Mutating a minibinder against a 3CxxC-type domain-containing protein

The target is a 3CxxC-type domain-containing protein from Rotaria, with the sequence: MPKSVNTKRLKLDKNQMFGGWLYGSYNTKGKFRCLKCLKYGIADNDATWSSTYTTILCRAYYGPDTDEYGQTWIGGWIQMKIFAHQCLNCDEYVTGELDDQKCQNFVNWLHRWIAHMFYGYPFRRLGYQGKTSDRHHLANRCEACEAGWCHYRGK

The starting minibinder is: MEVEEEEGWKTVRFRIPGDITDEQLKKILLLAFRFLAEMQKKHGPGKAILQIRLPFGKPVEIVLFFSSEDDDEEEILEELRELEREVEEELRR

Modelled complex:
Amino acid sequence: MPKSVNTKRLKLDKNQMFGGWLYGSYNTKGKFRCLKCLKYGIADNDATWSSTYTTILCRAYYGPDTDEYGQTWIGGWIQMKIFAHQCLNCDEYVTGELDDQKCQNFVNWLHRWIAHMFYGYPFRRLGYQGKTSDRHHLANRCEACEAGWCHYRGK
Amino acid sequence: MEVEEEEGWKTVRFRIPGDITDEQLKKILLLAFRFLAEMQKKHGPGKAILQIRLPFGKPVEIVLFFSSEDDDEEEILEELRELEREVEEELRR
């Protein structure tokens, strides 16, 4: 259990909490290697790329939950998925790799997002420190863009 | 670690004692997320879904759904046992 459950009313609108899922997405820089292309002899430089639009989709439910004994609880759960990019050479969906710092940054973000959404704690946006480039982002090759969850807005 | 099978999917559940600190939760989230990333890298982006239940008077659960039709099932289960050991070690600190 988190250090404390806030017994005061959650700050979020009831419509955001009960009866539905809350969605959030997190963008970070990822490196992509198409193993299929490497297996077929494509040079490493041509089978790898980076994107600052590596998207992790999170969704959270807070509300009634039924355990294996049929007892109903007020609780929550988090589901997450790392979106892929489609390789330009072979159309394979390739999952982006995050280095250790990027993984830690995401988990810190996720922890704060949970605390904010479910427990009413303040949520401060961390300053974006990396240089981002919208150049070469191909929305039709980005699974997150096709699903409507990427932070990329065109241009 | 509990393993159930339904309609071509395996559901793996880790039940964690409910009284964990925020630091333990962050570390467990990191271990679980790294595992999800590795699963998607090694076995494909549609291979697994990570779910975490928040403790509101219930044990914390880490739930992984993955296809049971994959030839790599035994490797995946062994990787899951290693994840379970890492989580248990974190809880003992």

All structures and outcomes here are computed predictions, with no affinity measurements behind them.

What does R34->Y + Q40->R do to the starting binder? Predicted affinity falls sharply. On the binder's first helix, Y34 trades a salt bridge with target D100 for a hydrogen bond, while R40 gives up a hydrogen bond to target T95 and pairs with target E143. Losing the arginine beside D100 may be costly, but the two mutations are not tested apart.

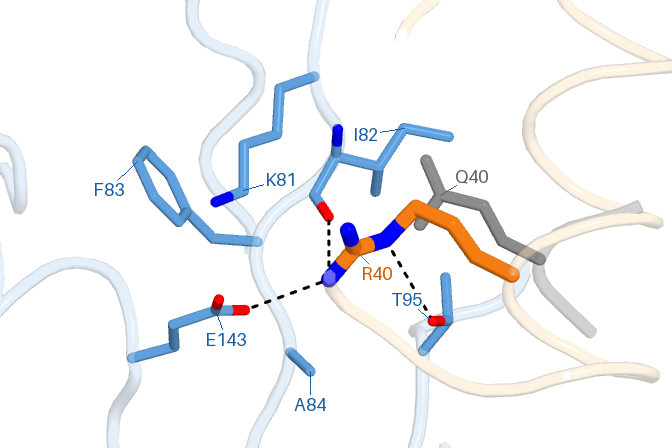
Q40->R near target I82, T95 and E143, with the old side chain gray, the new one orange and target residues blue. Only one of the repeated predictions is pictured each time, with dashes for its possible hydrogen bonds; the description keeps to bonds found in a majority of the models.

Does the loop mutation I20->Y make a difference? Predicted binding is essentially unchanged, and the starting design remains the current lead. Neither side chain makes lasting contact with the target, although the binder shifts and its L54 leaves target F118.

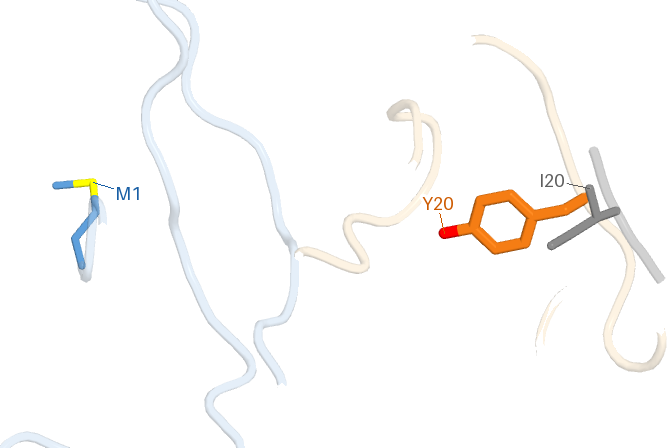
I20->Y, shown with target M1.

How does D19->R + D22->E + Q51->D + R53->D fare? The modelled interface deteriorates. Binder position 19 stays off the target, E22 gains a hydrogen bond to target H111, and D51 keeps the contacts with target W77 and Q79. On the binder's third strand, D53 loses the salt bridge to target D65. Adding negative charge near that aspartate is a plausible cause, though it is not isolated.

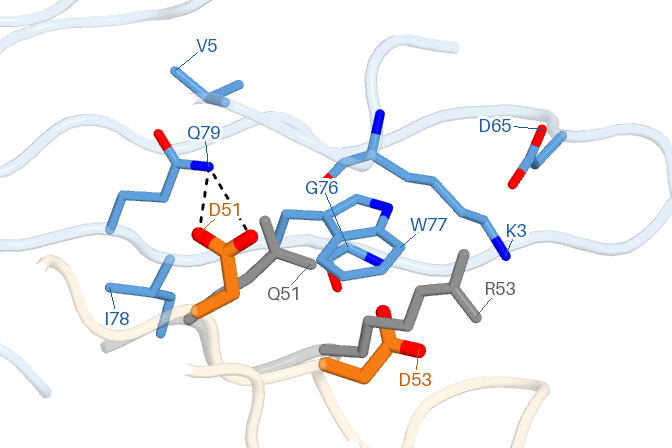
Q51->D + R53->D with target D65, W77 and Q79.

What follows from L36->V + G57->L? This candidate is expected to be a weaker binder. In the binder loop, L57 gains contacts with target I114 and Y119, but the shorter V36 on the helix no longer reaches target M80 and I82. The lost hydrophobic packing may outweigh the gain, or the loop may need glycine's flexibility.

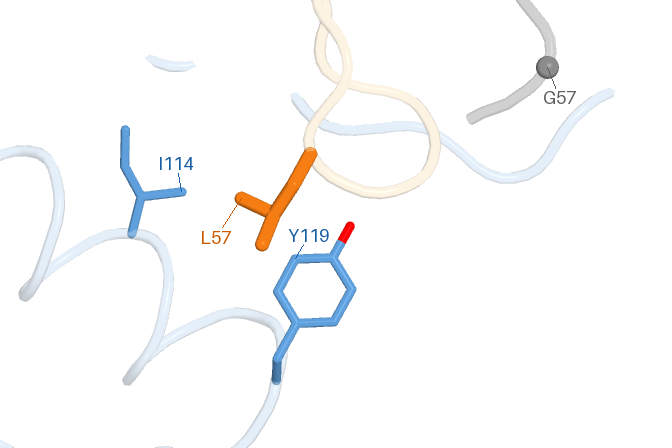
G57->L beside target I114 and Y119, with the old binder overlaid on the new pose.

What about R53->V alone? Predicted affinity rises, and this candidate becomes the current lead. Valine gives up the salt bridge to target D65 but still rests against target W77. As the binder shifts, its P55 meets target W73 and its F56 forms a backbone hydrogen bond with target I74. Beta-branched residues favor extended strands, so better strand pairing may be worth more here than the charge pair.

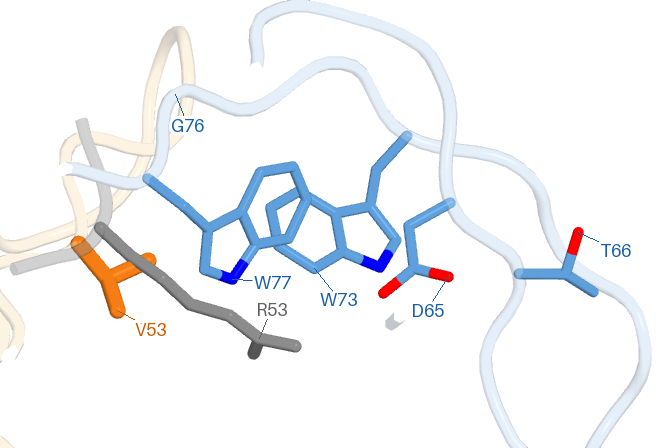
R53->V among target D65, W73 and W77.

With V53 in place, what does K26->Q + I52->Y bring? Predicted binding is much weaker. Q26 touches target H111 as the lysine did, and Y52 adds packing against target I78 while keeping its backbone bond there. However, the binder moves and loses the backbone bond to target I74, suggesting that the bulky ring may disturb the strand pairing.

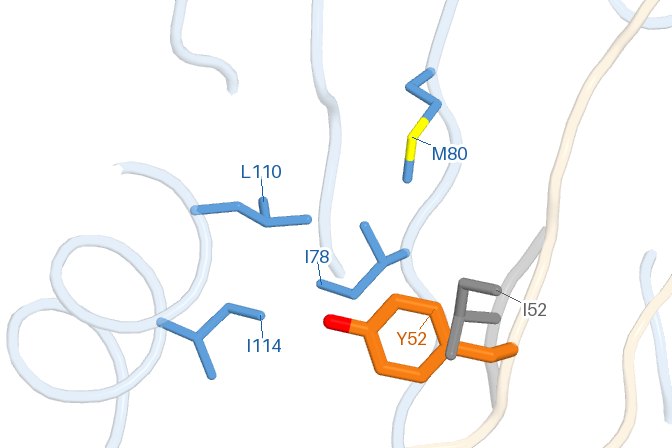
I52->Y with target I78, M80, L110 and I114.

How does the current lead respond to E7->W + K41->H + L54->N + F56->Y? Its predicted affinity falls. Binder W7 stays clear of the target, and H41 replaces a salt bridge to target E97 with hydrogen bonding. N54 leaves target I114 and F118, while Y56 abandons the backbone bond to target I74 for contacts with target H111, I114 and Y119. Asparagine is a poor strand former, so the end of the strand may be loosening.

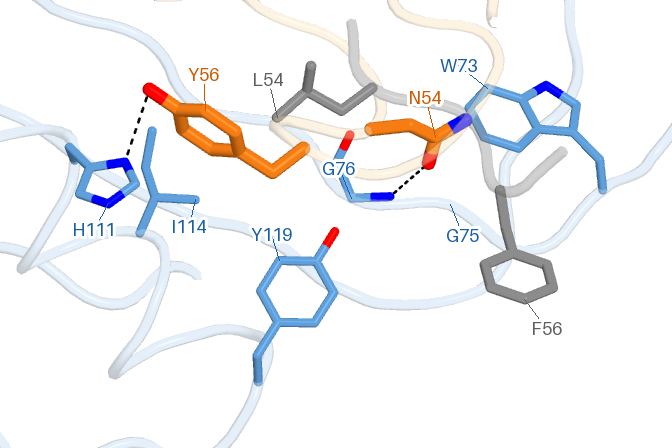
L54->N + F56->Y near target G76, H111, I114 and Y119, with the old binder overlaid on the new pose.

What is the effect of G46->R + L54->V? The modelled interface improves, and both mutations join V53 in the current lead. R46, in a binder loop, has no stable target partner. V54 keeps the backbone bond to target G76 without reaching target I114 or F118, and in the shifted pose binder L29 meets target M80 and V107. Valine's preference for strands may help, though neither mutation can take sole credit.

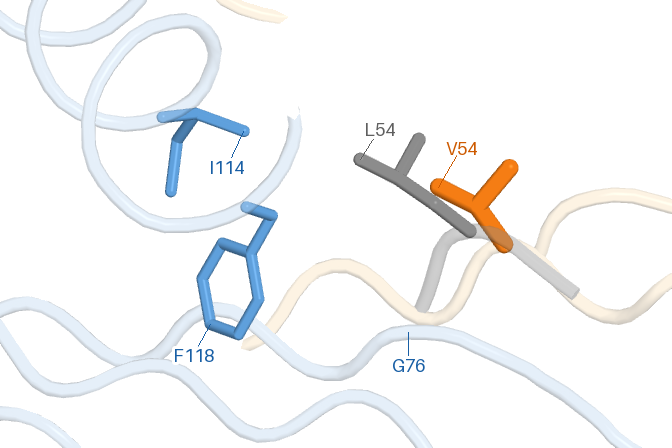
L54->V with target G76, I114 and F118.

What happens with A37->Q on the helix? Predicted binding is weaker. Alanine only grazes target I82, whereas glutamine lies against target I82 and E97 and hydrogen bonds to the backbone of target L98. Meanwhile binder L29, R34 and K41 lose packing against target M80, C103 and E97, respectively. The larger side chain seems to gain its contacts at its neighbors' expense.

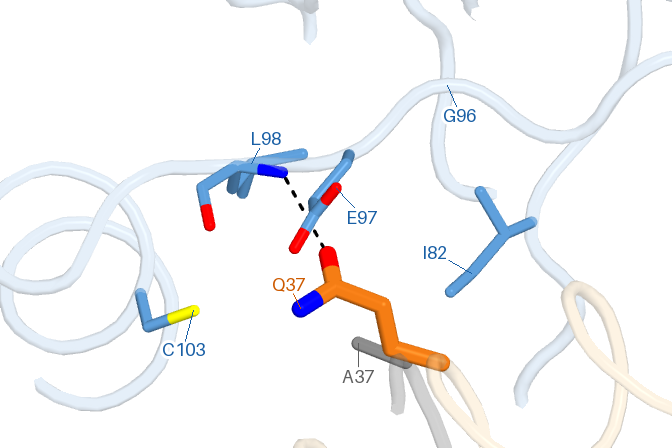
A37->Q beside target I82, E97 and L98.

How much does V53->L matter? Predicted affinity drops steeply. Valine touches both W73 and W77 of the target, while leucine keeps only W77, and binder L29 loses target M80 and V107. Since valine also outperforms arginine here, the position appears to need a compact, beta-branched shape, with hydrophobicity alone being insufficient.

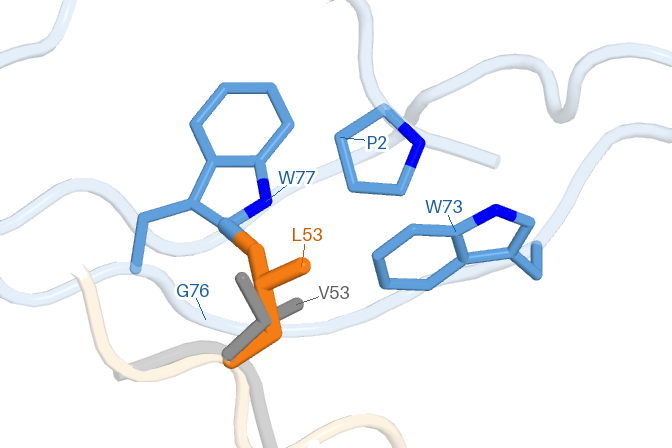
V53->L with target W73 and W77.

Where does T11->I + L36->K + A37->V + K42->R leave the design? The modelled interface deteriorates. Binder I11 stays off the target, R42 only brushes target L35, and V37 gains contact with target L98, while binder P55 loses target W73. K36 still touches target I82, but placing a charge against that hydrophobic side chain may be one reason for the decline.

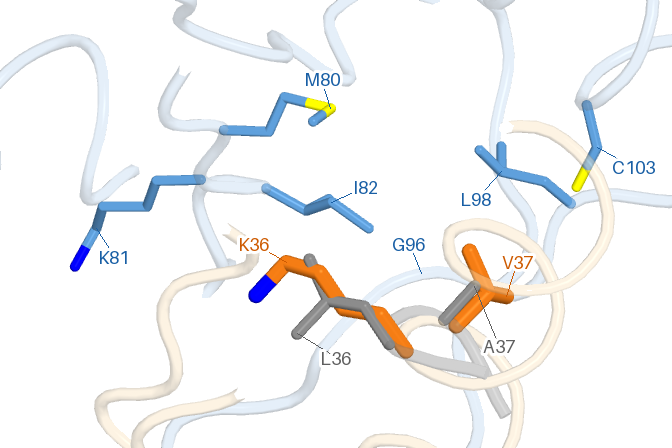
L36->K + A37->V near target M80, I82 and L98.

What does I52->V + P55->V do to the third strand? The candidate is expected to be a far weaker binder. V52 retains the backbone bond to target I78, and V55 touches target W77 as well as W73, though binder L29 loses target M80 and V107. The local contacts do not explain so large a fall; proline's rigidity or isoleucine's extra bulk may matter.

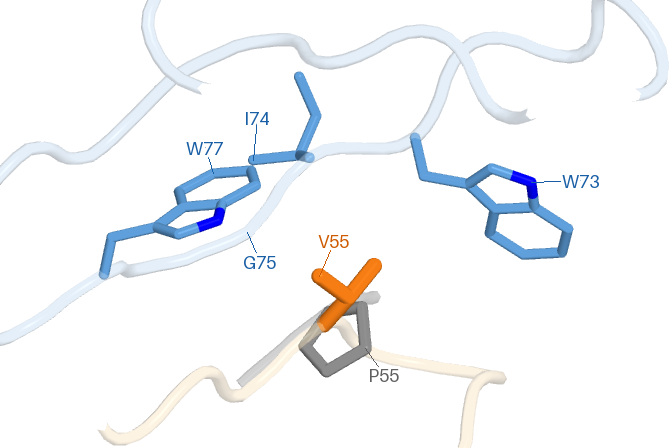
P55->V beside target W73 and W77.

How does K26->H + K41->L + L50->I + S67->V compare? Predicted binding is stronger, and all four mutations pass into the current lead. Where K26 only skimmed target V107 and N108, H26 nestles against both and against target H111, hydrogen bonding to N108 and H111. L41 adds target T95 to its contact with target E97, I50 preserves the backbone bond and packing with target M80, and V67 stays outside the interface. Histidine's compact polar ring is a likely contributor, but it is not tested alone.

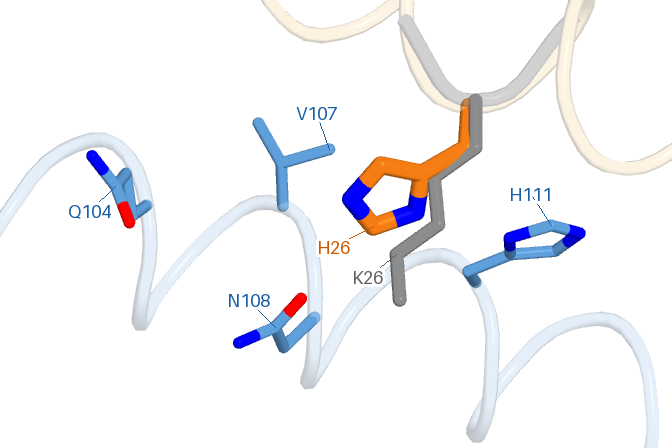
K26->H with target V107, N108 and H111.

What comes of R34->K + R46->K + P55->D + F65->M? The modelled interface deteriorates badly. K34 keeps the salt bridge to target D100, and K46 scarcely reaches target E143. D55 loses proline's packing against target W73, and M65 loses phenylalanine's contact with target V5. Binder F56 also gives up its backbone bond to target I74, so aspartate may unsettle the strand's end, although any of the mutations could contribute.

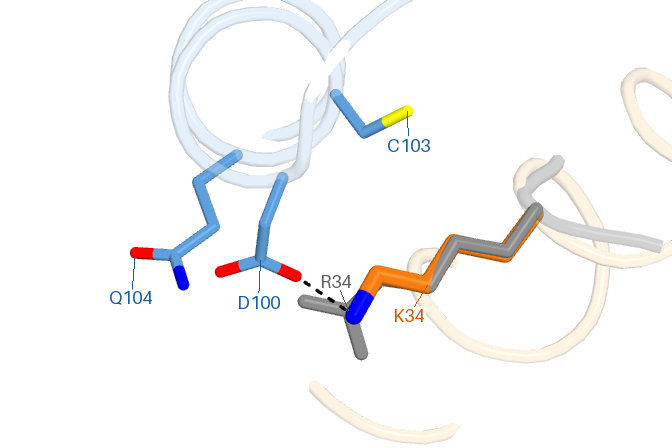
R34->K near target D100, C103 and Q104.

What does R34->E + L36->F + K47->T + E61->W produce? Predicted affinity falls a long way. F36 still contacts target M80 and I82, T47 swaps an approach to like-charged target K8 for a hydrogen bond to the backbone of target T7, and W61 reaches target I114. However, E34 puts a negative charge beside target D100, and the strand pairing slips by two residues, with binder I50 now bonding to target I78. Both the repulsion and the slip may contribute.

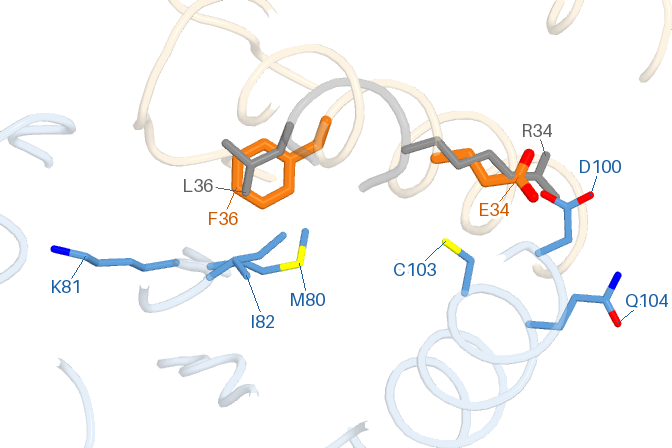
R34->E + L36->F with target M80, I82, D100 and C103.

How does R13->W + F33->D + R34->N + K47->Y turn out? Predicted binding is far weaker, and no reliable bound arrangement emerges, so the new contacts cannot be read. In the current lead, binder R13 just reaches target M1, K47 lies near target K8, and R34 pairs with target D100. Binder F33 sits among target I56, M80, I82, L98, C103, F106 and V107. Putting aspartate in that hydrophobic pocket is probably very costly, though its effect is not isolated.

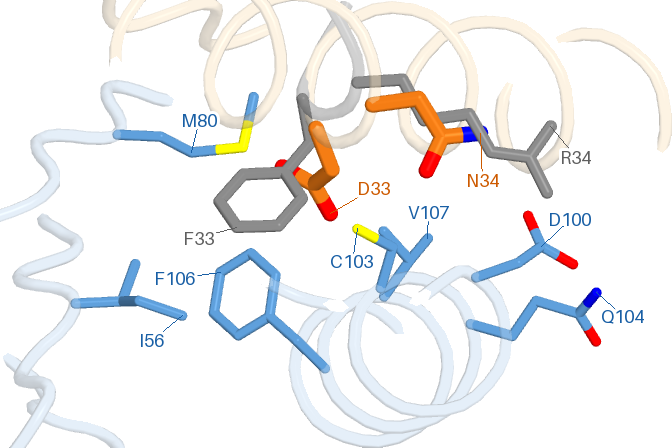
F33->D + R34->N near target I56, M80, D100 and F106, with the variant overlaid on the earlier design's pose.

The best design overall carries K26->H + K41->L + G46->R + L50->I + R53->V + L54->V + S67->V. Its interface is confidently modelled, and its predicted binding is far stronger than that of the starting design. Its sequence is: MEVEEEEGWKTVRFRIPGDITDEQLHKILLLAFRFLAEMQLKHGPRKAIIQIVVPFGKPVEIVLFFVSEDDDEEEILEELRELEREVEEELRR

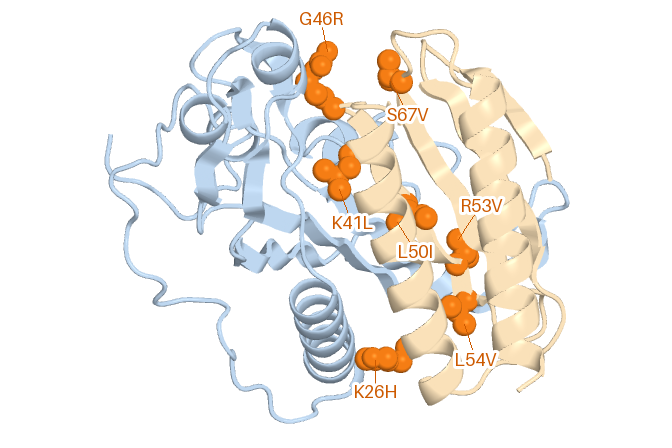
The final complex, with the target pale blue, the binder pale orange and side chains that differ from the start as orange spheres.

Against this target, the predictions favor a binder that pairs a strand with the target's sheet and lays a helix alongside. The backbones of binder residues 50, 52, 54 and 56 bond to target M80, I78, G76 and I74. The clearest side-chain preference is valine at binder position 53, against target W73 and W77. Support for binder I50, I52, V54 and P55 comes from combined mutations and is less certain.

On the binder helix, the predictions favor aromatic F33 in the hydrophobic pocket, flanked by leucines at 29, 30 and 36, with R34 facing target D100 and H26 hydrogen bonding to target N108 and H111. They argue against leucine at binder position 53 and glutamine at 37 and, more tentatively, against acidic residues at 33, 34, 53 or 55, a charged or shortened side chain at 36, and a large ring at 52. A new contact is best judged by what happens to the strand pairing and helix packing around it.